Questions and answers on a nanobody against a bacterial 3-hydroxyacyl-[acyl-carrier-protein] dehydratase

The target is 3-hydroxyacyl-[acyl-carrier-protein] dehydratase from Bacteria, numbered sequentially as shown: MSDITATLPHRFPFLFVDRVTESEPGKFARGYKNVSHNEWFFSGHFPNDPIMPGLLIAEAMAQMGAFAVSTSFGGGLLVSVKDLQFKASVKPGDRLDLSFEIISERGPFLTGKGVATVDGKLVARADEMLIFRQPK
The starting binder is a nanobody, also numbered sequentially along its chain: QVQLQESGGGLVQAGGSLRLSCAVSGIEVDVYTMYWYRQAPGKQRELVAIIRSLGSTKYADSAKGRFTISRDNTKNTVYLQMDNLKPEDTAVYYCNAKFVDNEYWGQGTQVTVSS

Folding the sequences together gives this model.
Amino acid sequence: MSDITATLPHRFPFLFVDRVTESEPGKFARGYKNVSHNEWFFSGHFPNDPIMPGLLIAEAMAQMGAFAVSTSFGGGLLVSVKDLQFKASVKPGDRLDLSFEIISERGPFLTGKGVATVDGKLVARADEMLIFRQPK
Amino acid sequence: QVQLQESGGGLVQAGGSLRLSCAVSGIEVDVYTMYWYRQAPGKQRELVAIIRSLGSTKYADSAKGRFTISRDNTKNTVYLQMDNLKPEDTAVYYCNAKFVDNEYWGQGTQVTVSS
């Protein structure tokens, strides 16, 4: 927790990583977001059927990428995503487990594979996420 | 239901080869980190090889140059090719899958290398 806001520029209501549990610089990072009943997006998505928006799951996977890199950077802008799939819904009370594995780091560009699971079961995957890393 | 099922073990002469398979269901072999471990009678279970989600591999010193971990994502299966086998490779070989807080083990397959 102490390193989350030192690494990511994101803040409430758009910070979607609560903890990093394992990382190897230049290779991967893993962690999670607790998805509580109090999340702001459930009131509108959807009032009688609360489901975490799929694109916010994708954002969470991309944010995990900041913890996988060899060298810290400032903000990251998601440029493109290949083969993004949503396999199951994420609901209030779930722990959203996140993994980002680096494919390449070249200049300001970072590419990696994003995965999200709940209770070990795949809820989302993105086979290639391209992120442009802004200077600090 | 997650299942890891090893096969391909057996009796082999020293210097021979075996290919172990781990058929996986309920999880994806290209999402989880996949491991081979072994345990000889009276000894602690030891790591043999790792294959990570993107395909990078690592080997224990005792396995380097002789063993190769690989996978077939379409069959959801992990392999351990074991060449130039020695009597000290005799053990039960286990397939293991780990992702964050989730970990699964197979039942193991016996490899016996005779002199």
């Amino acid at each position: 927790m102490s390193d989350i806001t030192a690494t990511l520029p994101h803040r409430f209501p758009f910070l979607f990583v609560d903890r990093v549990t394992e990382s190897e610089p230049g290779k991967f990072a893993r962690g999670y977001k607790n998805v509580s009943h109090n999340e702001w997006f459930f009131s509108g998505h959807f009032p009688n059927d609360p489901i975490m928006p799929g694109l916010l799951i994708a954002e969470a996977m991309a944010q995990m990428g900041a913890f996988a890199v060899s060298t810290s950077f400032g903000g990251g802008l998601l440029v493109s995503v290949k083969d993004l799939q949503f396999k199951a819904s994420v609901k209030p009370g779930d722990r959203l487990d996140l993994s980002f594995e680096i494919i390449s780091e070249r200049g300001p560009f970072l590419t990696g594979k994003g995965v999200a699971t709940v209770d070990g079961k795949l809820v989302a995957r993105a086979d290639e996420m391209l992120i442009f890393r802004q200077p600090k | 239901q997650v299942q890891l099922q090893e096969s391909g073990g057996g009796l082999v002469q020293a210097g021979g080869s075996l290919r172990l398979s781990c058929a996986v269901s309920g999880i994806e072999v290209d999402v989880y980190t996949m491991y081979w471990y072994r345990q000889a009678p009276g000894k602690q279970r030891e790591l043999v090889a790792i294959i990570r989600s993107l395909g990078s591999t690592k080997y224990a010193d005792s396995a380097k140059g002789r063993f190769t971990i690989s996978r077939d994502n379409t069959k959801n299966t992990v392999y351990l090719q074991m060449d130039n086998l020695k009597p000290e490779d005799t053990a039960v070989y286990y397939c293991n899958a780990k992702f964050v807080d989730n970990e699964y083990w197979g039942q193991g397959t016996q490899v016996t290398v005779s002199s």
Every structure and every binding effect described here is computed, not measured.

Q: The first candidate carries two mutations, I27T and F99Y, on the starting design, which serves as the first parent. In CDR1, Ile27 only grazes the target's Gly120. In CDR3, Phe99 lies against the target's Ser99, Val115 and Thr117. Keep or toss, binding-wise?

A: Toss; binding is predicted to worsen by a wide margin, and the parent stays. The model finds no placement of this candidate it can trust, so no new contacts can be read. Both mutations add a hydroxyl to a greasy side chain, which may suit these spots poorly, but the pair cannot be pulled apart here.

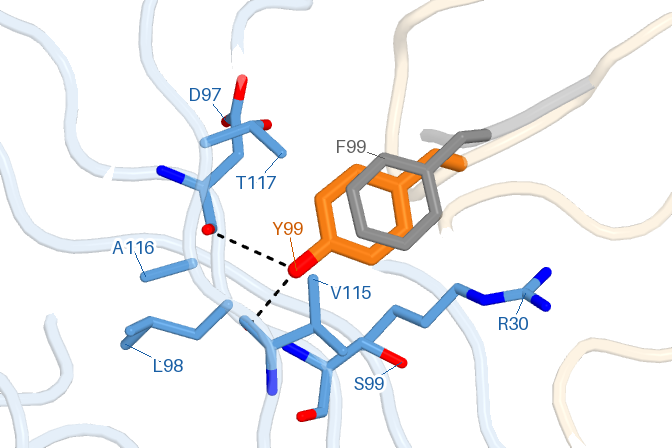
Close-up of F99Y, with the old side chain in gray, the new one in orange and the target's Arg30, Asp97, Leu98, Ser99, Val115, Ala116 and Thr117 in blue. Only one of the repeated predictions is pictured each time, with dashes for its possible hydrogen bonds; the discussion ignores those that don't recur across predictions.

Q: I'm sorry to bother you, but could you say whether E28D is a favourable change for binding the target? Glu28 sits in CDR1, where it makes only slight contact with the target's Leu122.

A: No, it is predicted to be unfavourable, and the parent is kept. The candidate's position on the target is too uncertain to show what Asp28 touches. Aspartate keeps the negative charge on a shorter side chain, so reduced reach is a possible reason.

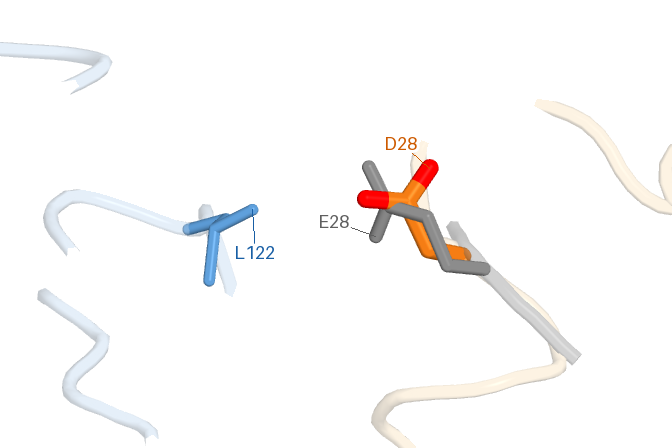
Close-up of E28D beside the target's Leu122.

Q: True or false: Y32F would cost the binder some of its binding to the target. Tyr32, in CDR1, uses its side chain to hydrogen-bond to the backbone of the target's Gly120.

A: True; some binding is predicted to be lost, and Tyr32 remains. No reliable contacts can be listed for Phe32. Phenylalanine keeps the aromatic ring but has no hydroxyl, so it cannot make that hydrogen bond, which probably explains the loss.

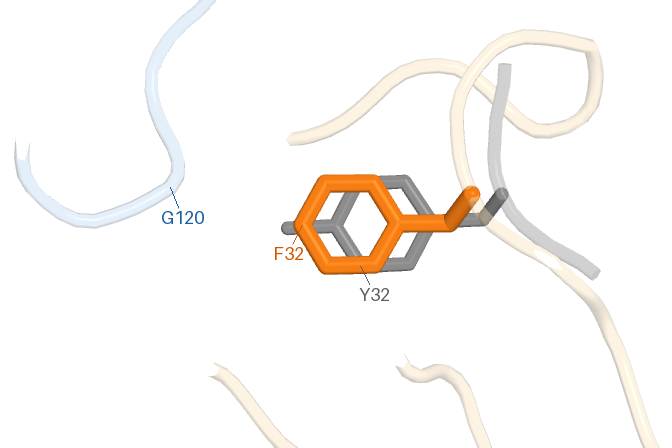
Close-up of Y32F beside the target's Gly120.

Q: Is it true, as my colleague thinks, that the D30G variant of the binder binds the target more poorly than the parent? Asp30, in CDR1, forms salt bridges with the target's Lys113 and Arg125, and its backbone hydrogen-bonds to Lys113. I would value your opinion.

A: Yes, the prediction sides with your colleague, and the drop is large. The parent is unchanged. The modelled complex is no longer dependable, so the fate of the backbone bond is unknown. Glycine has no charged side chain, though, so neither salt bridge can form, and that is the likely reason.

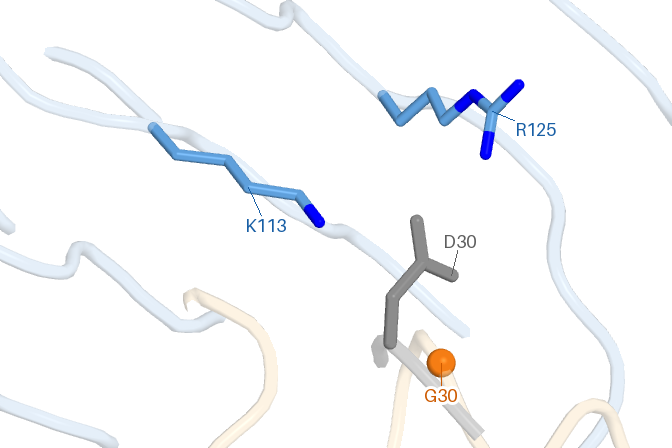
Close-up of D30G beside the target's Lys113 and Arg125.

Q: Characterise the effect on binding of D30E and F99M, made together. Asp30 holds the target's Lys113 and Arg125 through salt bridges, and Lys113 also through its backbone. Phe99 lies against the target's Ser99, Val115 and Thr117.

A: Unfavourable: binding is predicted to suffer badly, and neither mutation is carried forward. Contacts for Glu30 and Met99 cannot be read with any confidence. Glutamate keeps the charge on a longer side chain, while methionine swaps a flat ring for a flexible chain. Either change could disturb the fit, and this candidate does not show which matters more.

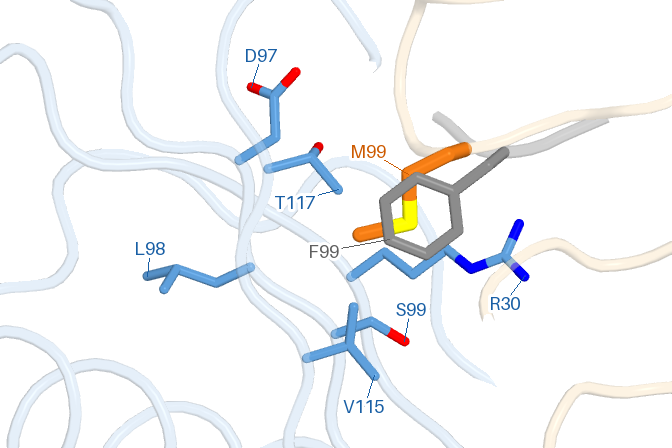
Close-up of F99M beside the target's Arg30, Asp97, Leu98, Ser99, Val115 and Thr117.

Q: Tell me whether D30Y leaves the binder binding the target better or worse than the parent. The residue replaced is the same Asp30, with its salt bridges to the target's Lys113 and Arg125 and its backbone hydrogen bond to Lys113.

A: Worse, and by a large predicted margin, so Asp30 stays. Once more the model cannot settle on a binding position. Tyrosine is bulky and carries no negative charge to offer two basic target residues, which is the probable cause.

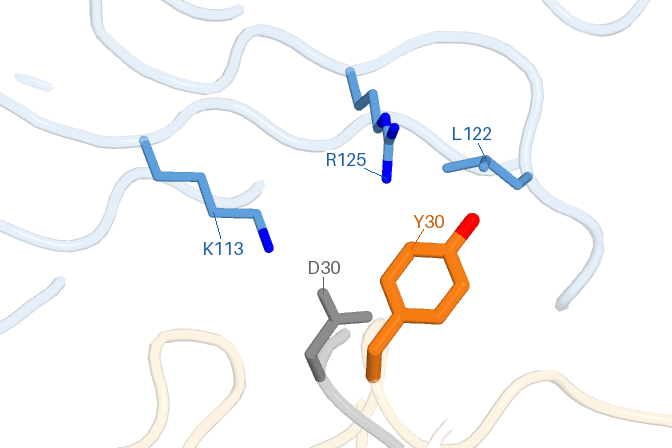
Close-up of D30Y beside the target's Lys113, Leu122 and Arg125.

Q: L54K: keep or toss, binding-wise? Leu54, in CDR2, nestles against the target's Glu101, Ile103 and Lys113.

A: Toss; binding is predicted to worsen greatly, and the parent stands. What Lys54 would touch is unclear. Lysine might be drawn to Glu101, but it would also bring a positive charge close to the target's Lys113, and that repulsion may be what hurts.

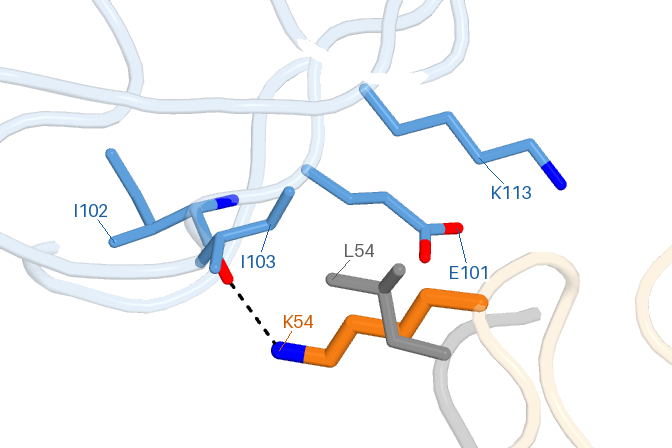
Close-up of L54K beside the target's Glu101, Ile102, Ile103 and Lys113.

Q: Could I trouble you once more: is S53K a favourable change for binding the target? Ser53, the CDR2 neighbour of Leu54, hydrogen-bonds to the target's Glu101 and Lys113.

A: No, it is predicted to be strongly unfavourable, and Ser53 is retained. The computed pose is not firm enough to give new contacts. A small polar side chain has become a long, positively charged one near the target's Lys113, so crowding and like charge are both plausible reasons.

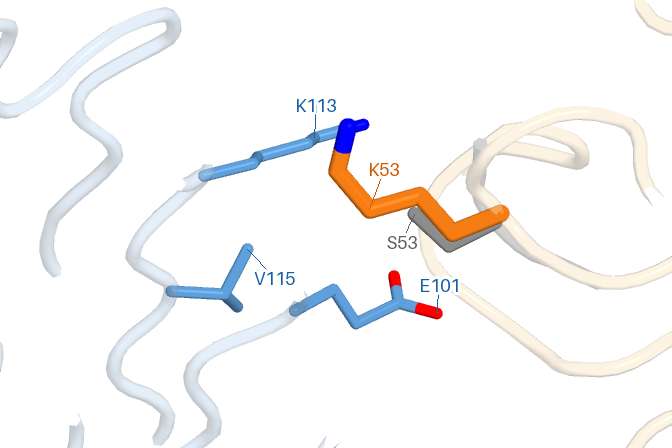
Close-up of S53K, with the variant laid onto the earlier design's pose, beside the target's Glu101, Lys113 and Val115.

Q: True or false: Y32R would cost the binder some of its binding to the target. Tyr32 is the CDR1 residue whose side chain hydrogen-bonds to the backbone of the target's Gly120.

A: True; a large share of binding is predicted to be lost, and the parent does not change. Arg32 has no contacts that can be trusted. Arginine can form hydrogen bonds, but it is charged and lacks tyrosine's ring, so it may be a poor stand-in here.

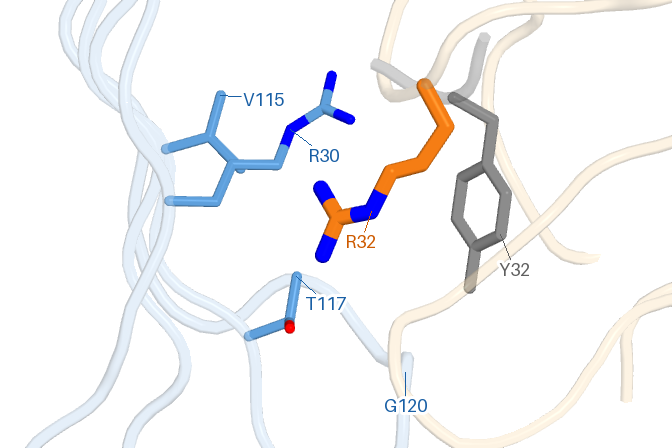
Close-up of Y32R, with the variant laid onto the earlier design's pose, beside the target's Arg30, Val115, Thr117 and Gly120.

Q: My colleague thinks the I27L variant binds the target more poorly than the parent. Is that so, in your opinion? Ile27, in CDR1, just brushes the target's Gly120.

A: Yes, your colleague's view matches the prediction, and Ile27 is kept. No settled contacts emerge for Leu27. The two side chains are equally greasy and differ only in where they branch, and so slight a contact does little to explain the loss.

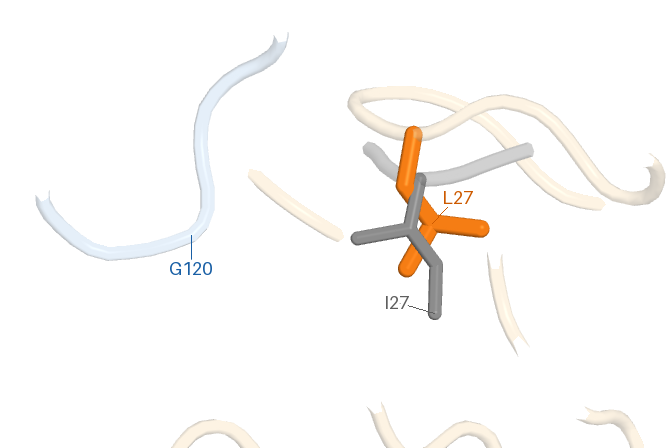
Close-up of I27L beside the target's Gly120.

Q: Characterise the effect of L54I on binding to the target. Leu54, in CDR2, rests against the target's Glu101, Ile103 and Lys113.

A: Favourable: binding is predicted to improve, and L54I is carried into the new parent. Ile54 keeps its packing against Glu101 and Lys113, though not Ile103, and its backbone now hydrogen-bonds to Glu101. Nearby, the binder's Val31 reaches the target's Leu122 and its Phe99 reaches Asp97. The added backbone bond is a likely contributor.

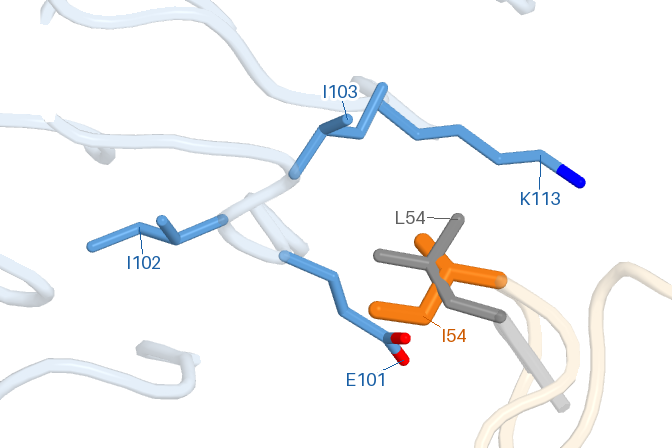
Close-up of L54I beside the target's Glu101, Ile102, Ile103 and Lys113.

Q: Tell me whether D101R leaves the binder binding the target better or worse than the parent, which now carries Ile54. Asp101, in CDR3, forms a salt bridge with the target's Arg95.

A: Better, according to the prediction, and D101R joins L54I in the parent. Arg101 forms salt bridges with the target's Asp97 and Asp119. It also lies against Arg95, a neighbour of like charge. Two acidic partners probably outweigh that repulsion and the loss of the old salt bridge.

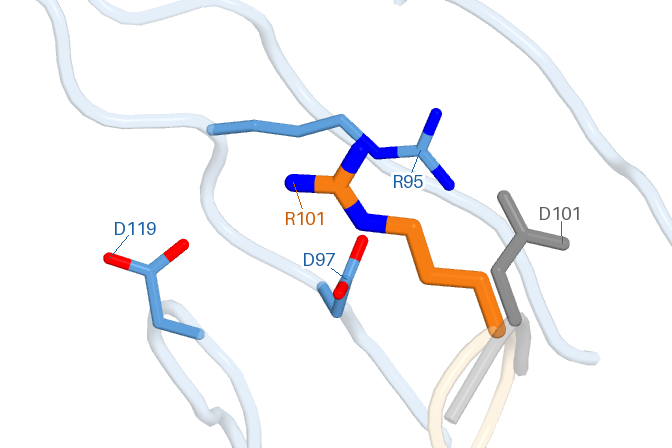
Close-up of D101R beside the target's Arg95, Asp97 and Asp119.

Q: Y104W: keep or toss, binding-wise? Tyr104, near the end of CDR3, is only in passing contact with the target's Gly120.

A: Toss; binding is predicted to worsen, and the parent keeps Tyr104. Trp104 actually presses more fully against Gly120, and the binder's Val31 gains contact with the target's Val115. These contacts do not explain the loss, and they show that more touching need not mean stronger predicted binding.

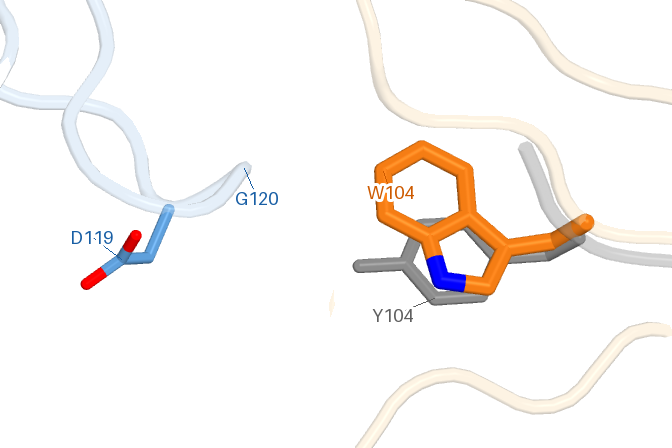
Close-up of Y104W beside the target's Asp119 and Gly120.

Q: May I ask whether V100L is a favourable change for binding the target? Val100, in the middle of CDR3, sits against the target's Arg30 and Asp97.

A: No, it is predicted to be unfavourable, and Val100 stays. Leu100 keeps both contacts and adds the target's Glu22, while the binder's Asp30 regains a salt bridge with Lys113 and Val31 meets Val115. In exchange, Thr33 loses its hydrogen bond to Arg30, Phe99 its contact with Asp97, and Arg101 its salt bridge with Asp119. The larger side chain may be displacing its neighbours.

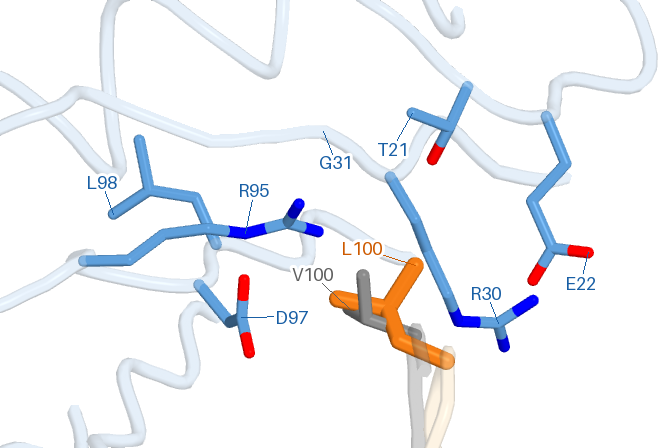
Close-up of V100L beside the target's Thr21, Glu22, Arg30, Gly31, Arg95, Asp97 and Leu98.

Q: True or false: I54P would cost the binder some of its binding to the target. In the parent, Ile54 packs against the target's Glu101 and Lys113, and its backbone hydrogen-bonds to Glu101.

A: False; binding is predicted to hold at about the same level. With no gain to justify a switch, the parent keeps Ile54. Pro54 retains only its packing against Glu101, losing the backbone bond and the contact with Lys113. The contacts do not show what makes up for this.

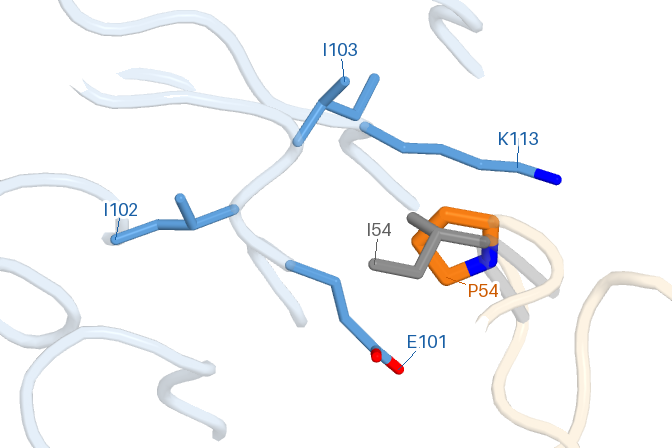
Close-up of I54P beside the target's Glu101, Ile102, Ile103 and Lys113.

Q: F99Y returns, this time alone and on the current parent, where Phe99 packs against the target's Asp97, Ser99, Val115 and Thr117. Is my colleague right that this variant binds more poorly than the parent?

A: Yes, your colleague is right as far as the prediction goes, and the loss is large. Phe99 stays. Tyr99 cannot be placed with confidence, so its contacts are unknown. The only chemical difference is an added hydroxyl, which may fit badly beside a greasy neighbour such as Val115.

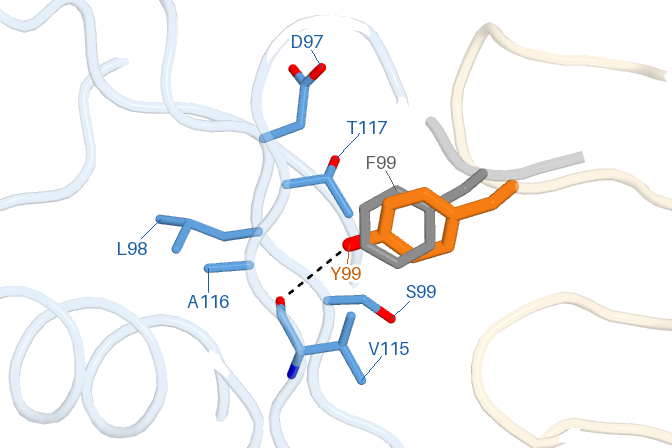
Close-up of F99Y, made alone, beside the target's Asp97, Leu98, Ser99, Val115, Ala116 and Thr117.

Q: Characterise the effect on binding of S56E and F99L, made together. Ser56, in CDR2, has no lasting contact with the target. Phe99, in CDR3, packs against the target's Asp97, Ser99, Val115 and Thr117.

A: Favourable: binding is predicted to improve, and both mutations enter the new parent. Glu56 forms a salt bridge with the target's Lys27, and the binder's Lys58 now pairs with Glu24. Leu99 touches its surroundings only lightly, while Val31 packs against Val115. The new charge pairs are a plausible source of the gain, but the two mutations were never tested apart.

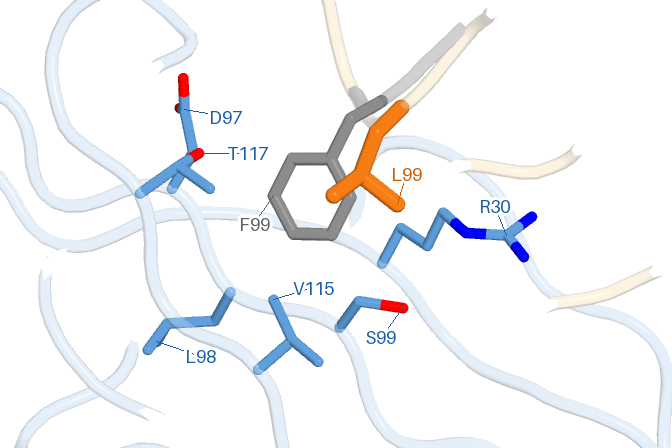
Close-up of F99L beside the target's Arg30, Asp97, Leu98, Ser99, Val115 and Thr117.

Q: Tell me whether Y32T leaves the binder binding the target better or worse than the parent. Tyr32 still hydrogen-bonds through its side chain to the backbone of the target's Gly120.

A: Worse, by a large predicted margin, so the parent stands. Thr32 makes no lasting contact. The binder's Glu28 picks up salt bridges with the target's Lys87 and Arg125, and Asp30 one with Lys113. However, Glu28 leaves Leu122, Ser53 loses its bond to Lys113, and the backbone of Ile54 loses its bond to Glu101. Threonine has a hydroxyl but is much smaller, so it probably cannot fill tyrosine's role.

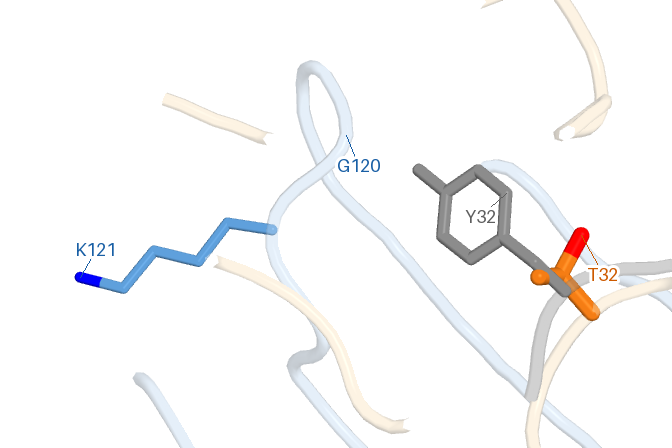
Close-up of Y32T beside the target's Gly120 and Lys121.

Q: Which design is the overall best?

A: It is the parent that carries L54I, D101R, S56E and F99L, predicted to bind far better than the starting design: QVQLQESGGGLVQAGGSLRLSCAVSGIEVDVYTMYWYRQAPGKQRELVAIIRSIGETKYADSAKGRFTISRDNTKNTVYLQMDNLKPEDTAVYYCNAKLVRNEYWGQGTQVTVSS

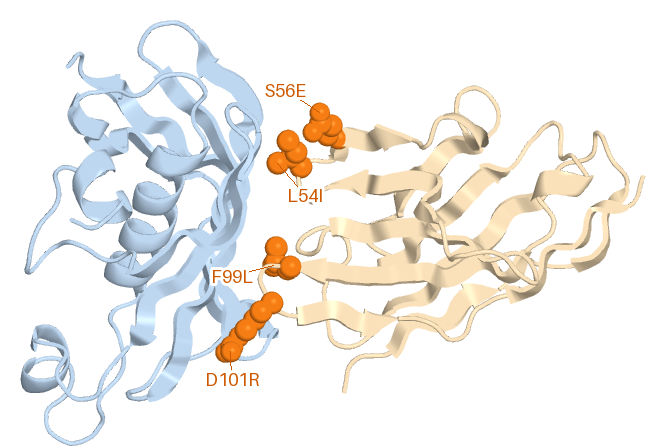
The whole final complex, with the target in pale blue, the binder in pale orange and the side chains that differ from the start as orange spheres.

Q: What does this target want from a binder?

A: The predictions favor matching its charges. The target's Lys113 and Arg125 call for a negative side chain at position 30, where aspartate is best supported: glycine and tyrosine fare much worse, and glutamate was tried only alongside F99M. At position 101, arginine suits the target's Asp97 and Asp119 better than the original aspartate does. Glutamate at position 56 can pair with Lys27, though its benefit was never separated from that of F99L.

Position 32 wants tyrosine. Phenylalanine lacks the hydroxyl, threonine lacks the ring and arginine brings a charge, and all three are predicted to lose binding. Position 53 favors a small polar serine over lysine. Position 54 favors an uncharged side chain: isoleucine is predicted to beat leucine, proline about equals isoleucine, and lysine does badly. Extra positive charge near the target's Lys113 is therefore best avoided.

In CDR3, position 99 appears to want a greasy side chain without a hydroxyl. Tyrosine fails there on its own, while leucine is accepted only as part of a favourable pair. Valine at 100 and tyrosine at 104 are preferred to the larger leucine and tryptophan, so added bulk is a risk even when it brings more contact. Isoleucine at 27 and glutamate at 28 are also best left alone, since even close relatives are predicted to weaken binding.